Nanobody variants against a Pedobacter DUF2203 family protein

The target is a DUF2203 family protein from Pedobacter, or possibly one domain of it: MSTLSIPEQFTNYLSLLNKIHNIDQDIDALINEVEINDLKEKRSALKRNLQMVTRNIVASLKDMGTKYPVHNYLANQTTYLFVENDRLMFEYH

The starting nanobody, numbered sequentially along its chain, is: EVQLLESGGGEVQPGGSLRLSCAASGFLFGFFSVSWYRQAPGKQREWVSTINSSGSTDYAESVKGRFTISRDNAKNTLYLQMSSLRAEDTAVYYCAKGFGFGSVTNEEDVDYWGQGTLVTVKP

A model of the two together, with the target as the first chain:
Amino acid sequence: MSTLSIPEQFTNYLSLLNKIHNIDQDIDALINEVEINDLKEKRSALKRNLQMVTRNIVASLKDMGTKYPVHNYLANQTTYLFVENDRLMFEYH
Amino acid sequence: EVQLLESGGGEVQPGGSLRLSCAASGFLFGFFSVSWYRQAPGKQREWVSTINSSGSTDYAESVKGRFTISRDNAKNTLYLQMSSLRAEDTAVYYCAKGFGFGSVTNEEDVDYWGQGTLVTVKP
Repeated sequence: MSTLSIPEQFTNYLSLLNKIHNIDQDIDALINEVEINDLKEKRSALKRNLQMVTRNIVASLKDMGTKYPVHNYLANQTTYLFVENDRLMFEYH
Repeated sequence: EVQLLESGGGEVQPGGSLRLSCAASGFLFGFFSVSWYRQAPGKQREWVSTINSSGSTDYAESVKGRFTISRDNAKNTLYLQMSSLRAEDTAVYYCAKGFGFGSVTNEEDVDYWGQGTLVTVKP
């Protein structure tokens, strides 16, 4: 179980998504195969971190039985987090 | 874990219509580009259409004007409305998730695949 609060864990989740997004844009702008492959490796590492953070959020949400509201700073809106069949689910309002 | 579950496939007459759905879970669906691919018997899987997080769409030339991709972020669902179906549209259709906002027009840009749903357009 993470020592971070659910809002802090979700903020980390969003930070990783934003980093992956920036790498995708950088790849789209490149032609050099070596530079592209380097960025794809960095993206894969960020994806692994995202998977770990996702599992930690699921673990923190288990046994709560309610949808947990968090601020989604990438969309400037409230996102509700919950677990269904051991998967992190998102609901927007 | 990420899951993509396609549905809505079936048999249809030429000129007919079908609507495919892809139920997504395990990731922040609204943030990602999502796509449809298809694989006809004996052929390589090919890109069909992509919708990004802002709702911008792009289509393979072979389906423009006949297929419409859409998403409902509130329901975590991707759709493909297929119209004017032809025999060459017969294929297993796959839902695909990208890594972020990037293009998902090549298979190397796909992060996760669904299991597929079969569309058969009768001769």

All structures and binding effects here are computed, and only experiments could confirm them.

With G30->N + S54->D + F101->E, predicted affinity is far lower than for the starting nanobody. In the parent sequence, F101 in CDR3 rests against the target's H21, G30 in CDR1 grazes the target's Y92, and S54 in CDR2 has no stable contact. The variant cannot be placed reliably on the target. Trading an aromatic ring for a carboxylate is a plausible cause, but the three effects cannot be separated.

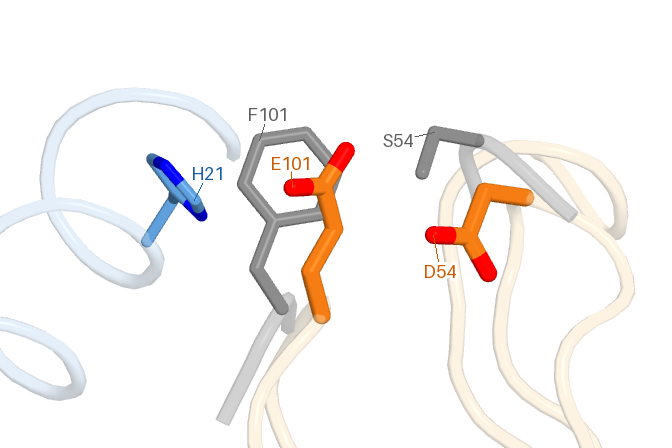
F101->E and S54->D are shown with H21, with old side chains in gray, new ones in orange and the target in blue. Here and below, any dashes link polar atoms that lie close in one sampled model; the description keeps to bonds found in a majority of the models.

G26->I + G102->M sends computed binding sharply down. The parent's G26, in CDR1, forms a backbone-to-backbone hydrogen bond with L88 on a target strand, while G102 in CDR3 brushes the target's D24 and D28. No dependable complex emerges, perhaps because a bulky side chain does not fit at one or both sites.

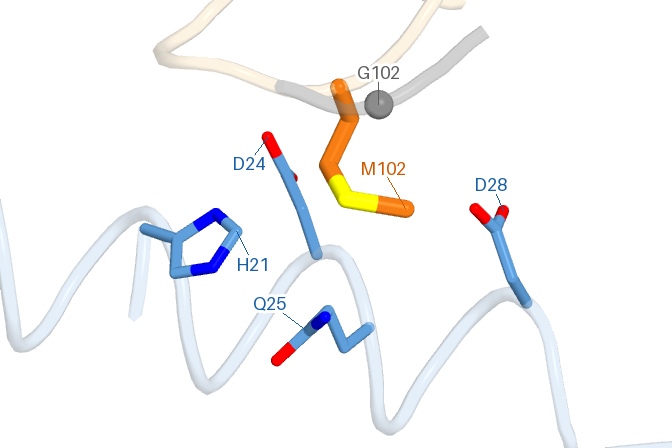
G102->M is overlaid on the parent's pose near the target's D24 and D28.

G102->N + S103->K is predicted to improve binding, and this design becomes the parent sequence. Where glycine hardly reached the target, N102 lies against the target's D24 and hydrogen bonds to its backbone and to D28. The small amide seems well suited to this acidic stretch of helix. K103 loses serine's faint contact with the target's D28, though its positive charge could help from a distance.

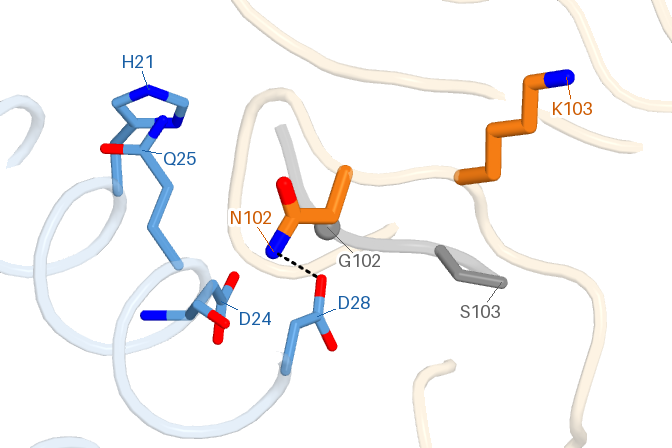
G102->N and S103->K are shown with the target's H21, D24, Q25 and D28.

S56->D + N102->G is expected to give a weaker binder. Position 56 in CDR2 makes no lasting contact as either residue. Returning to glycine at 102 removes the hydrogen bonds to the target's D24 and D28, and the binder's L28 also stops packing against the target's Y13. These losses may explain the drop, although the added negative charge could contribute.

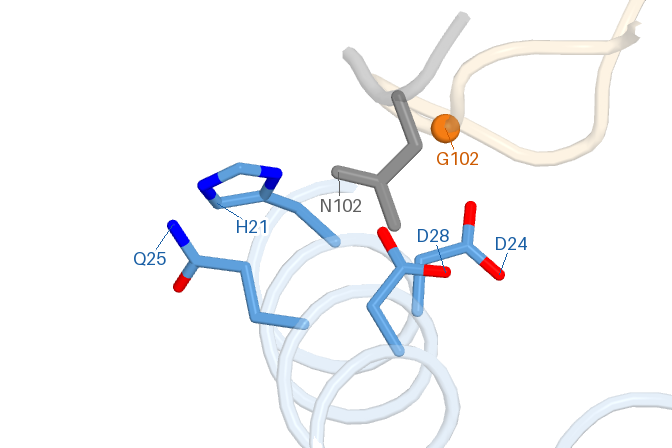
N102->G is shown beside the target's D24 and D28.

Predicted affinity decreases steeply with F29->I. The parent's F29, in CDR1, only skims the target's Y92, so its contacts do not explain why the variant has no convincing binding mode. The ring may instead support the shape of the loop.

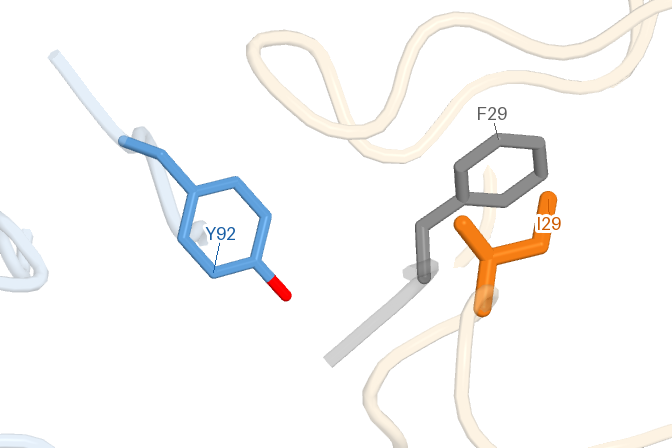
F29->I is shown with the target's Y92.

G26->R is predicted to impair binding severely. The parent's backbone hydrogen bond to the target's L88 brings the chains close together here, and with arginine the nanobody finds no reliable position. As a lone mutation, this shows that position 26 is sensitive, probably because the loop needs glycine's small size or unusual backbone angles.

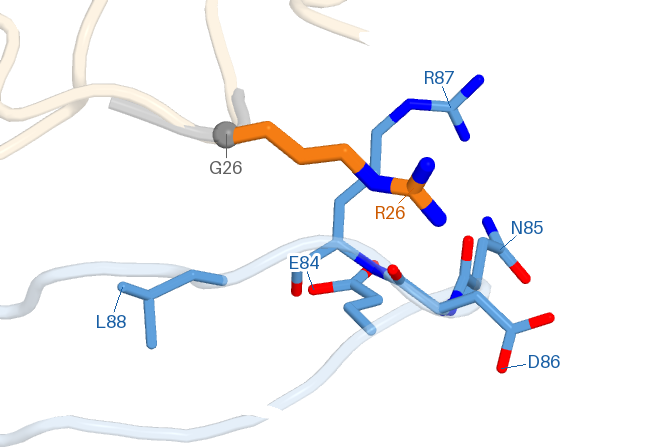
G26->R is overlaid on the parent's pose beside the target's D86, R87 and L88.

For F27->Y + L28->F + F31->R, computed binding goes far down. In the parent's CDR1, L28 nestles among the target's Y13, L17, F90 and Y92, F31 lies against the target's L17, H21 and L74, and F27 makes only glancing contacts. The variant's placement is uncertain. Extra bulk and a charge probably suit this largely hydrophobic surface poorly, though no single mutation can be blamed.

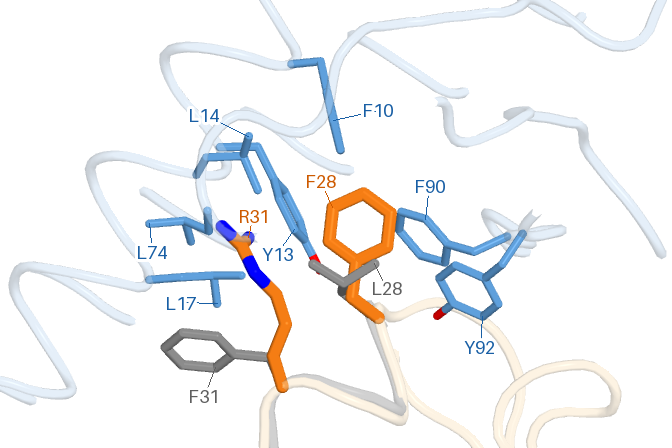
L28->F and F31->R are overlaid on the parent's pose among the target's Y13, L17, L74, F90 and Y92.

The design with F101->G + V110->I has much lower predicted affinity. G101 makes a backbone hydrogen bond to the target's D24 but has no ring to lay against H21. Elsewhere in CDR3, N102 stops packing against the target's D24, and E108 loses its salt bridge to the target's K40. Position 110 has no stable contact before or after, so the missing ring is the likelier cause.

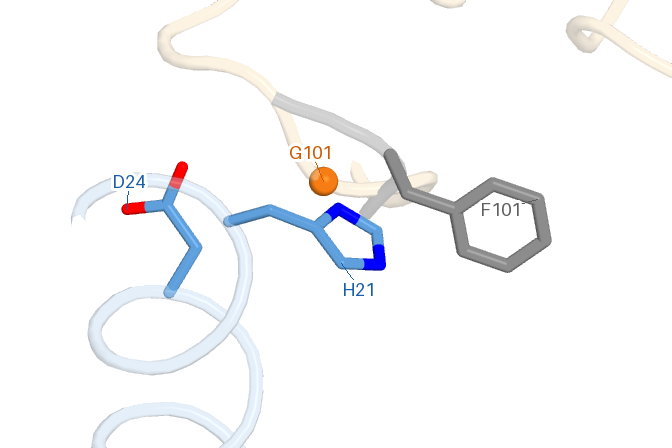
F101->G is shown with the target's H21 and D24.

G26->W + N102->Y is expected to make a far weaker binder. Large rings replace both the glycine that pairs with the target's L88 and the asparagine that bonds to its D24 and D28, and no trustworthy complex results. Given the effect of arginine at 26, tryptophan could be enough to explain this, leaving the effect of Y102 unknown.

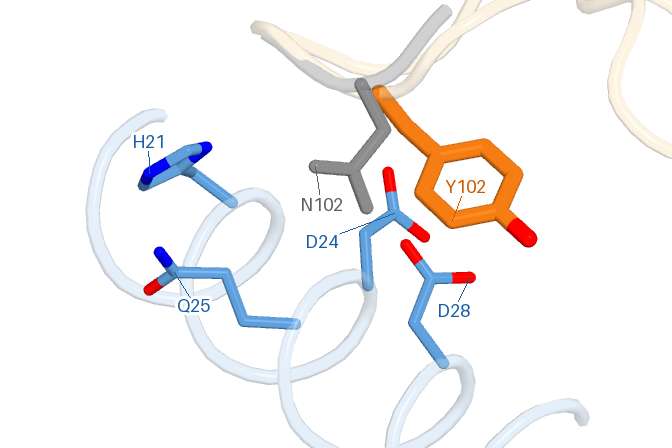
N102->Y is overlaid on the parent's pose near the target's D24 and D28.

Y112->L lowers predicted affinity greatly. At the end of CDR3, the parent's tyrosine leans on the target's K47 and hydrogen bonds to its Q51. Leucine offers neither a flat face for the lysine chain nor a hydroxyl, which may be why the variant has no well-defined placement.

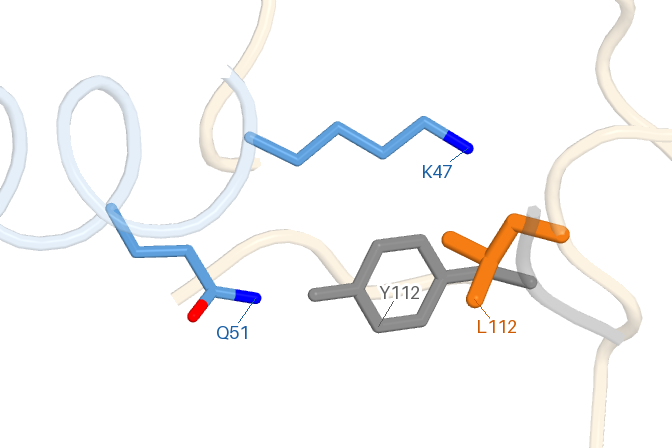
Y112->L is shown with the target's K47 and Q51.

With D111->P, computed binding falls a long way. The parent's D111, in CDR3, sits against the target's K47 and forms a salt bridge with it. Proline removes the charge and constrains the backbone, and either change could account for the lack of a credible complex.

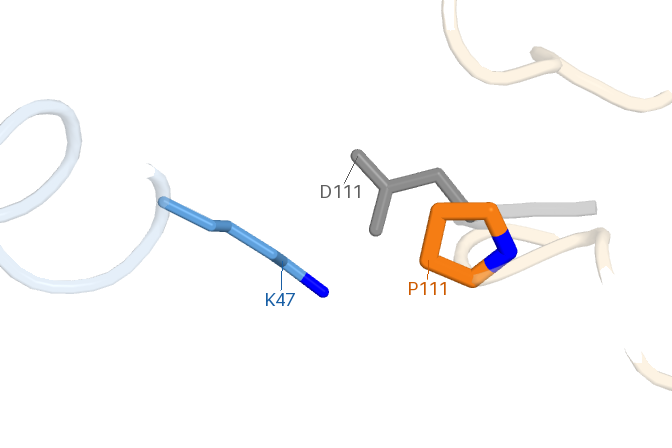
D111->P is overlaid on the parent's pose beside the target's K47.

Predicted affinity increases with G30->I + S54->D + N102->G, and all three mutations pass into the parent sequence. I30 presses against the target's Y92, which glycine only grazed. D54 has no stable contact, and G102 gives up asparagine's hydrogen bonds for a light touch on the target's H21. CDR1 also resettles: L28 gains the target's F10 but loses its backbone bond to Y13, and F31 leaves the target's L17 for N72 and A75. The salt bridge from the binder's E108 to the target's K40 is lost. Since the other two mutations appeared earlier in poorer designs, hydrophobic packing by I30 is the likeliest benefit, though it is not tested alone.

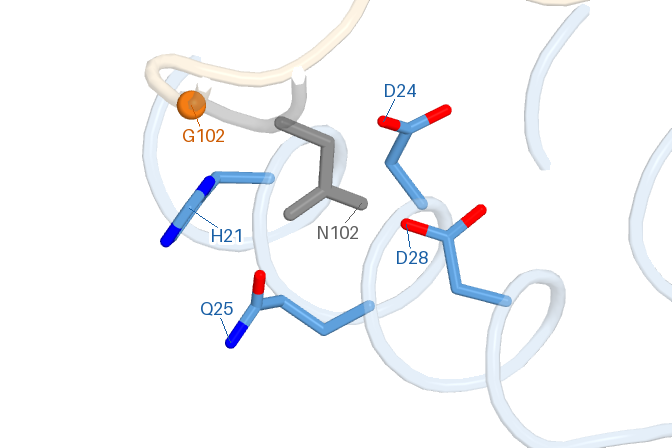
N102->G is shown with the target's H21, D24, Q25 and D28.

F29->W + F101->Y is predicted to impair binding heavily. In this parent, the backbone of F29 hydrogen bonds to the target's Y92, while F101 contacts the target's L17 and H21 and bonds to H21 through its backbone. Both mutations keep an aromatic ring, yet the variant cannot be positioned with confidence. At least one site apparently resists extra size or polarity.

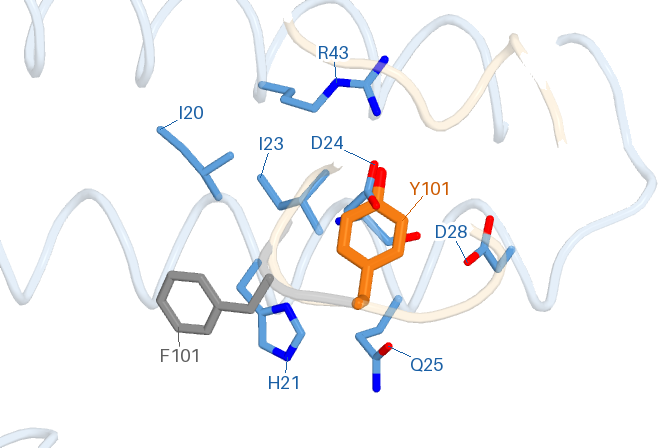
F101->Y is overlaid on the parent's pose near the target's I20, H21, D24 and R43.

F31->I is expected to give a stronger binder and is kept in the parent sequence. Phenylalanine touched the target's N72, L74 and A75, whereas isoleucine touches only L74. In CDR3, the backbones of G100 and G102 gain hydrogen bonds to the target's D24 and H21 respectively, and T105 gains one to the target's D28. In exchange, the binder loses G26's bond to the target's L88, L28's packing with F10 and F101's backbone bond to H21. The smaller hydrophobic residue may let CDR3 settle more favorably along the target helix.

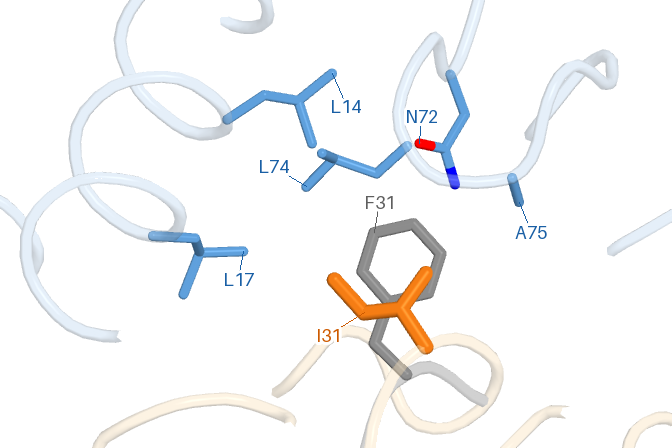
F31->I is shown among the target's L17, N72, L74 and A75.

F29->I, made in this newer parent, takes computed binding far down. The parent's F29 bonds to the target's Y92 through its backbone, which isoleucine could in principle also do, yet no reliable complex is found. This again suggests that the ring helps shape CDR1.

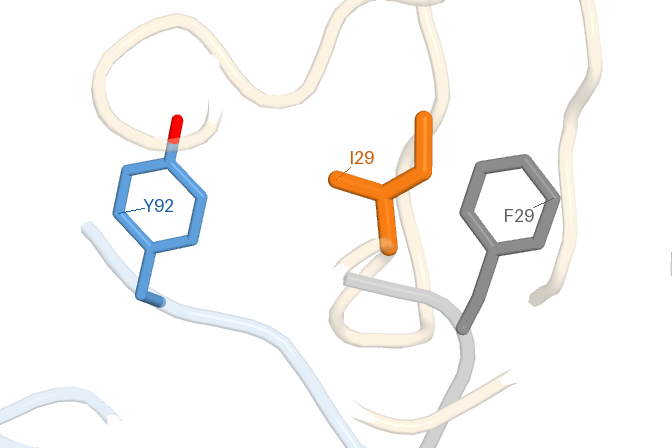
F29->I is shown next to the target's Y92.

With L28->W, predicted affinity is much lower. The parent's leucine fits among the target's Y13, L17, F90 and Y92, between a helix and a strand. The variant has no settled binding mode, probably because tryptophan is too large for that space.

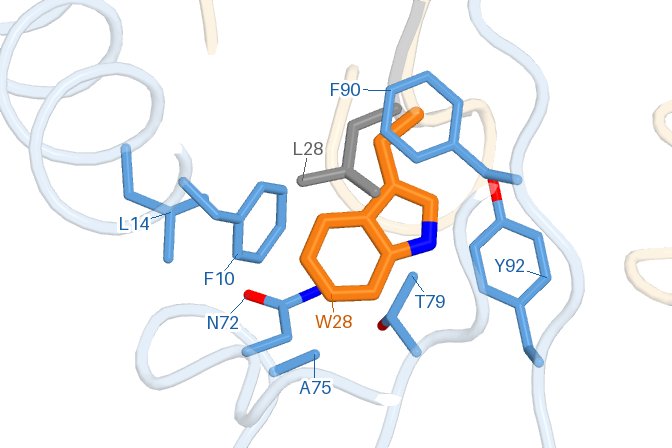
L28->W is overlaid on the parent's pose among the target's F10, L14, F90 and Y92.

F101->G + T105->V causes a large decrease in predicted affinity. G101 replaces ring packing against the target's H21 and L74 with a backbone hydrogen bond to H21, while G102 loses its own bond to that residue. V105 lacks the hydroxyl that bonded to the target's D28. CDR1 regains contacts with the target's L88, Y13 and L17, and the binder's D109 is no longer close to the like charges of the target's D24 and D28. These gains apparently cannot offset the losses.

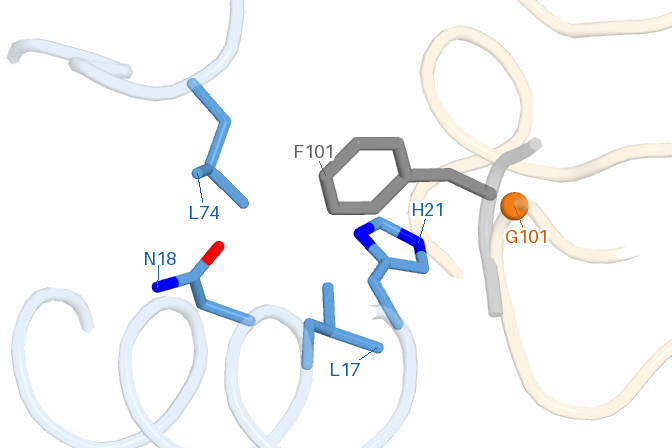
F101->G is shown with the target's L17, N18, H21 and L74.

The design carrying F29->L + T105->I + D109->S is expected to be a much weaker binder. It removes the ring at 29, the T105 hydroxyl that bonds to the target's D28, and the D109 charge that pairs with the target's R43. Serine should ease repulsion from the target's D24 and D28, but the modelled complex is too uncertain to show this or to apportion the loss.

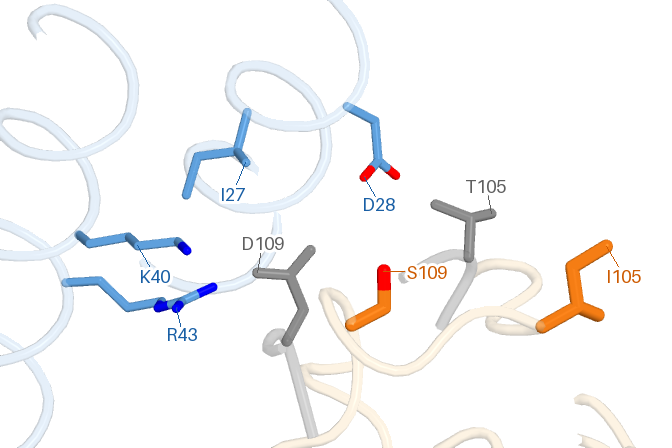
D109->S and T105->I are overlaid on the parent's pose near the target's I27, D28, K40 and R43.

For I30->Y + F101->E + T105->K, computed binding goes down markedly. The nanobody adopts a different pose. Y30 leaves the target's Y92 for its L17, N18, H21 and L74, with a hydrogen bond to N18. E101 moves from the target's H21 and L74 to its F90, where it packs and pairs backbones, and K105 loses threonine's bond to the target's D28. The two loops roughly trade sites, suggesting that these mutations together disfavor the parent's arrangement.

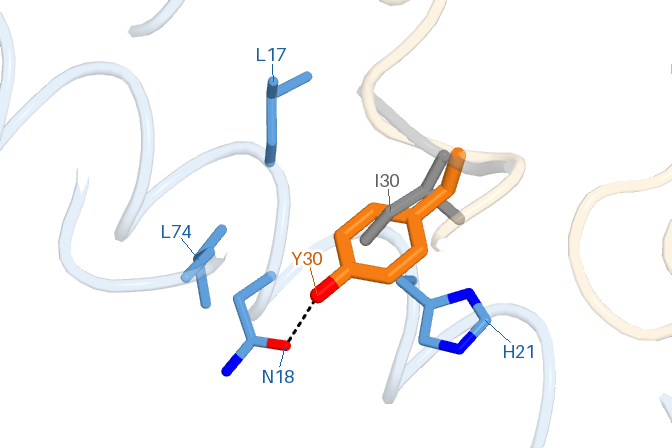
I30->Y is shown with the target's L17, N18, H21 and L74, with the parent overlaid on the variant's pose.

The best design overall carries G30->I + F31->I + S54->D + S103->K relative to the start, and its predicted affinity is far higher, with a confidently modelled interface: EVQLLESGGGEVQPGGSLRLSCAASGFLFIIFSVSWYRQAPGKQREWVSTINSDGSTDYAESVKGRFTISRDNAKNTLYLQMSSLRAEDTAVYYCAKGFGFGKVTNEEDVDYWGQGTLVTVKP

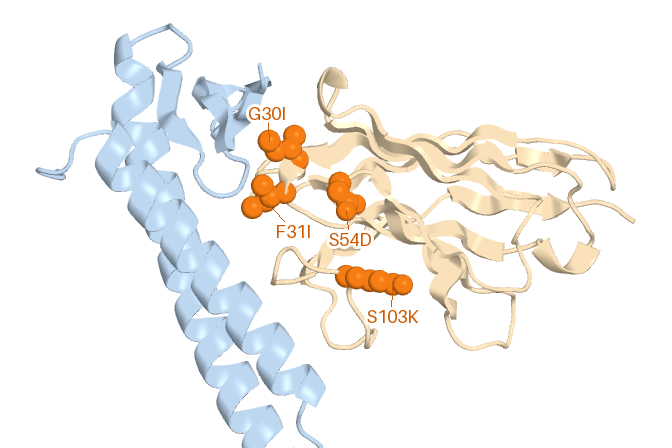
The whole complex is shown with the target in pale blue, the binder in pale orange and side chains that differ from the start as orange spheres.

The predictions favor a binder whose CDR1 presents medium-sized hydrophobic side chains: leucine at 28 among the target's Y13, L17, F90 and Y92, isoleucine at 30 against its Y92, and isoleucine at 31 against its L74. The binder's F32 covers the target's L17, and framework residues meet the target strand from R87 to Y92. Glycine at 26 and phenylalanine at 29 appear to support this arrangement, since every design replacing either is predicted to bind far more weakly.

In CDR3, the predictions favor phenylalanine at 101 against the target's H21 and L74, with nearby glycines or small polar residues offering hydrogen bonds to its H21, D24 and D28. The binder's acidic E108, D109 and D111 pair with the target's K40, R43 and K47 respectively, and the rings of F99 and Y112 lie along the same basic helix. The binder's D54 and K103 make no stable contact, so their value is unclear. The changes to avoid are bulk at 26 or 28, loss of phenylalanine at 29 or 101, proline at 111 and leucine at 112, although the evidence at 101 comes only from combined mutations.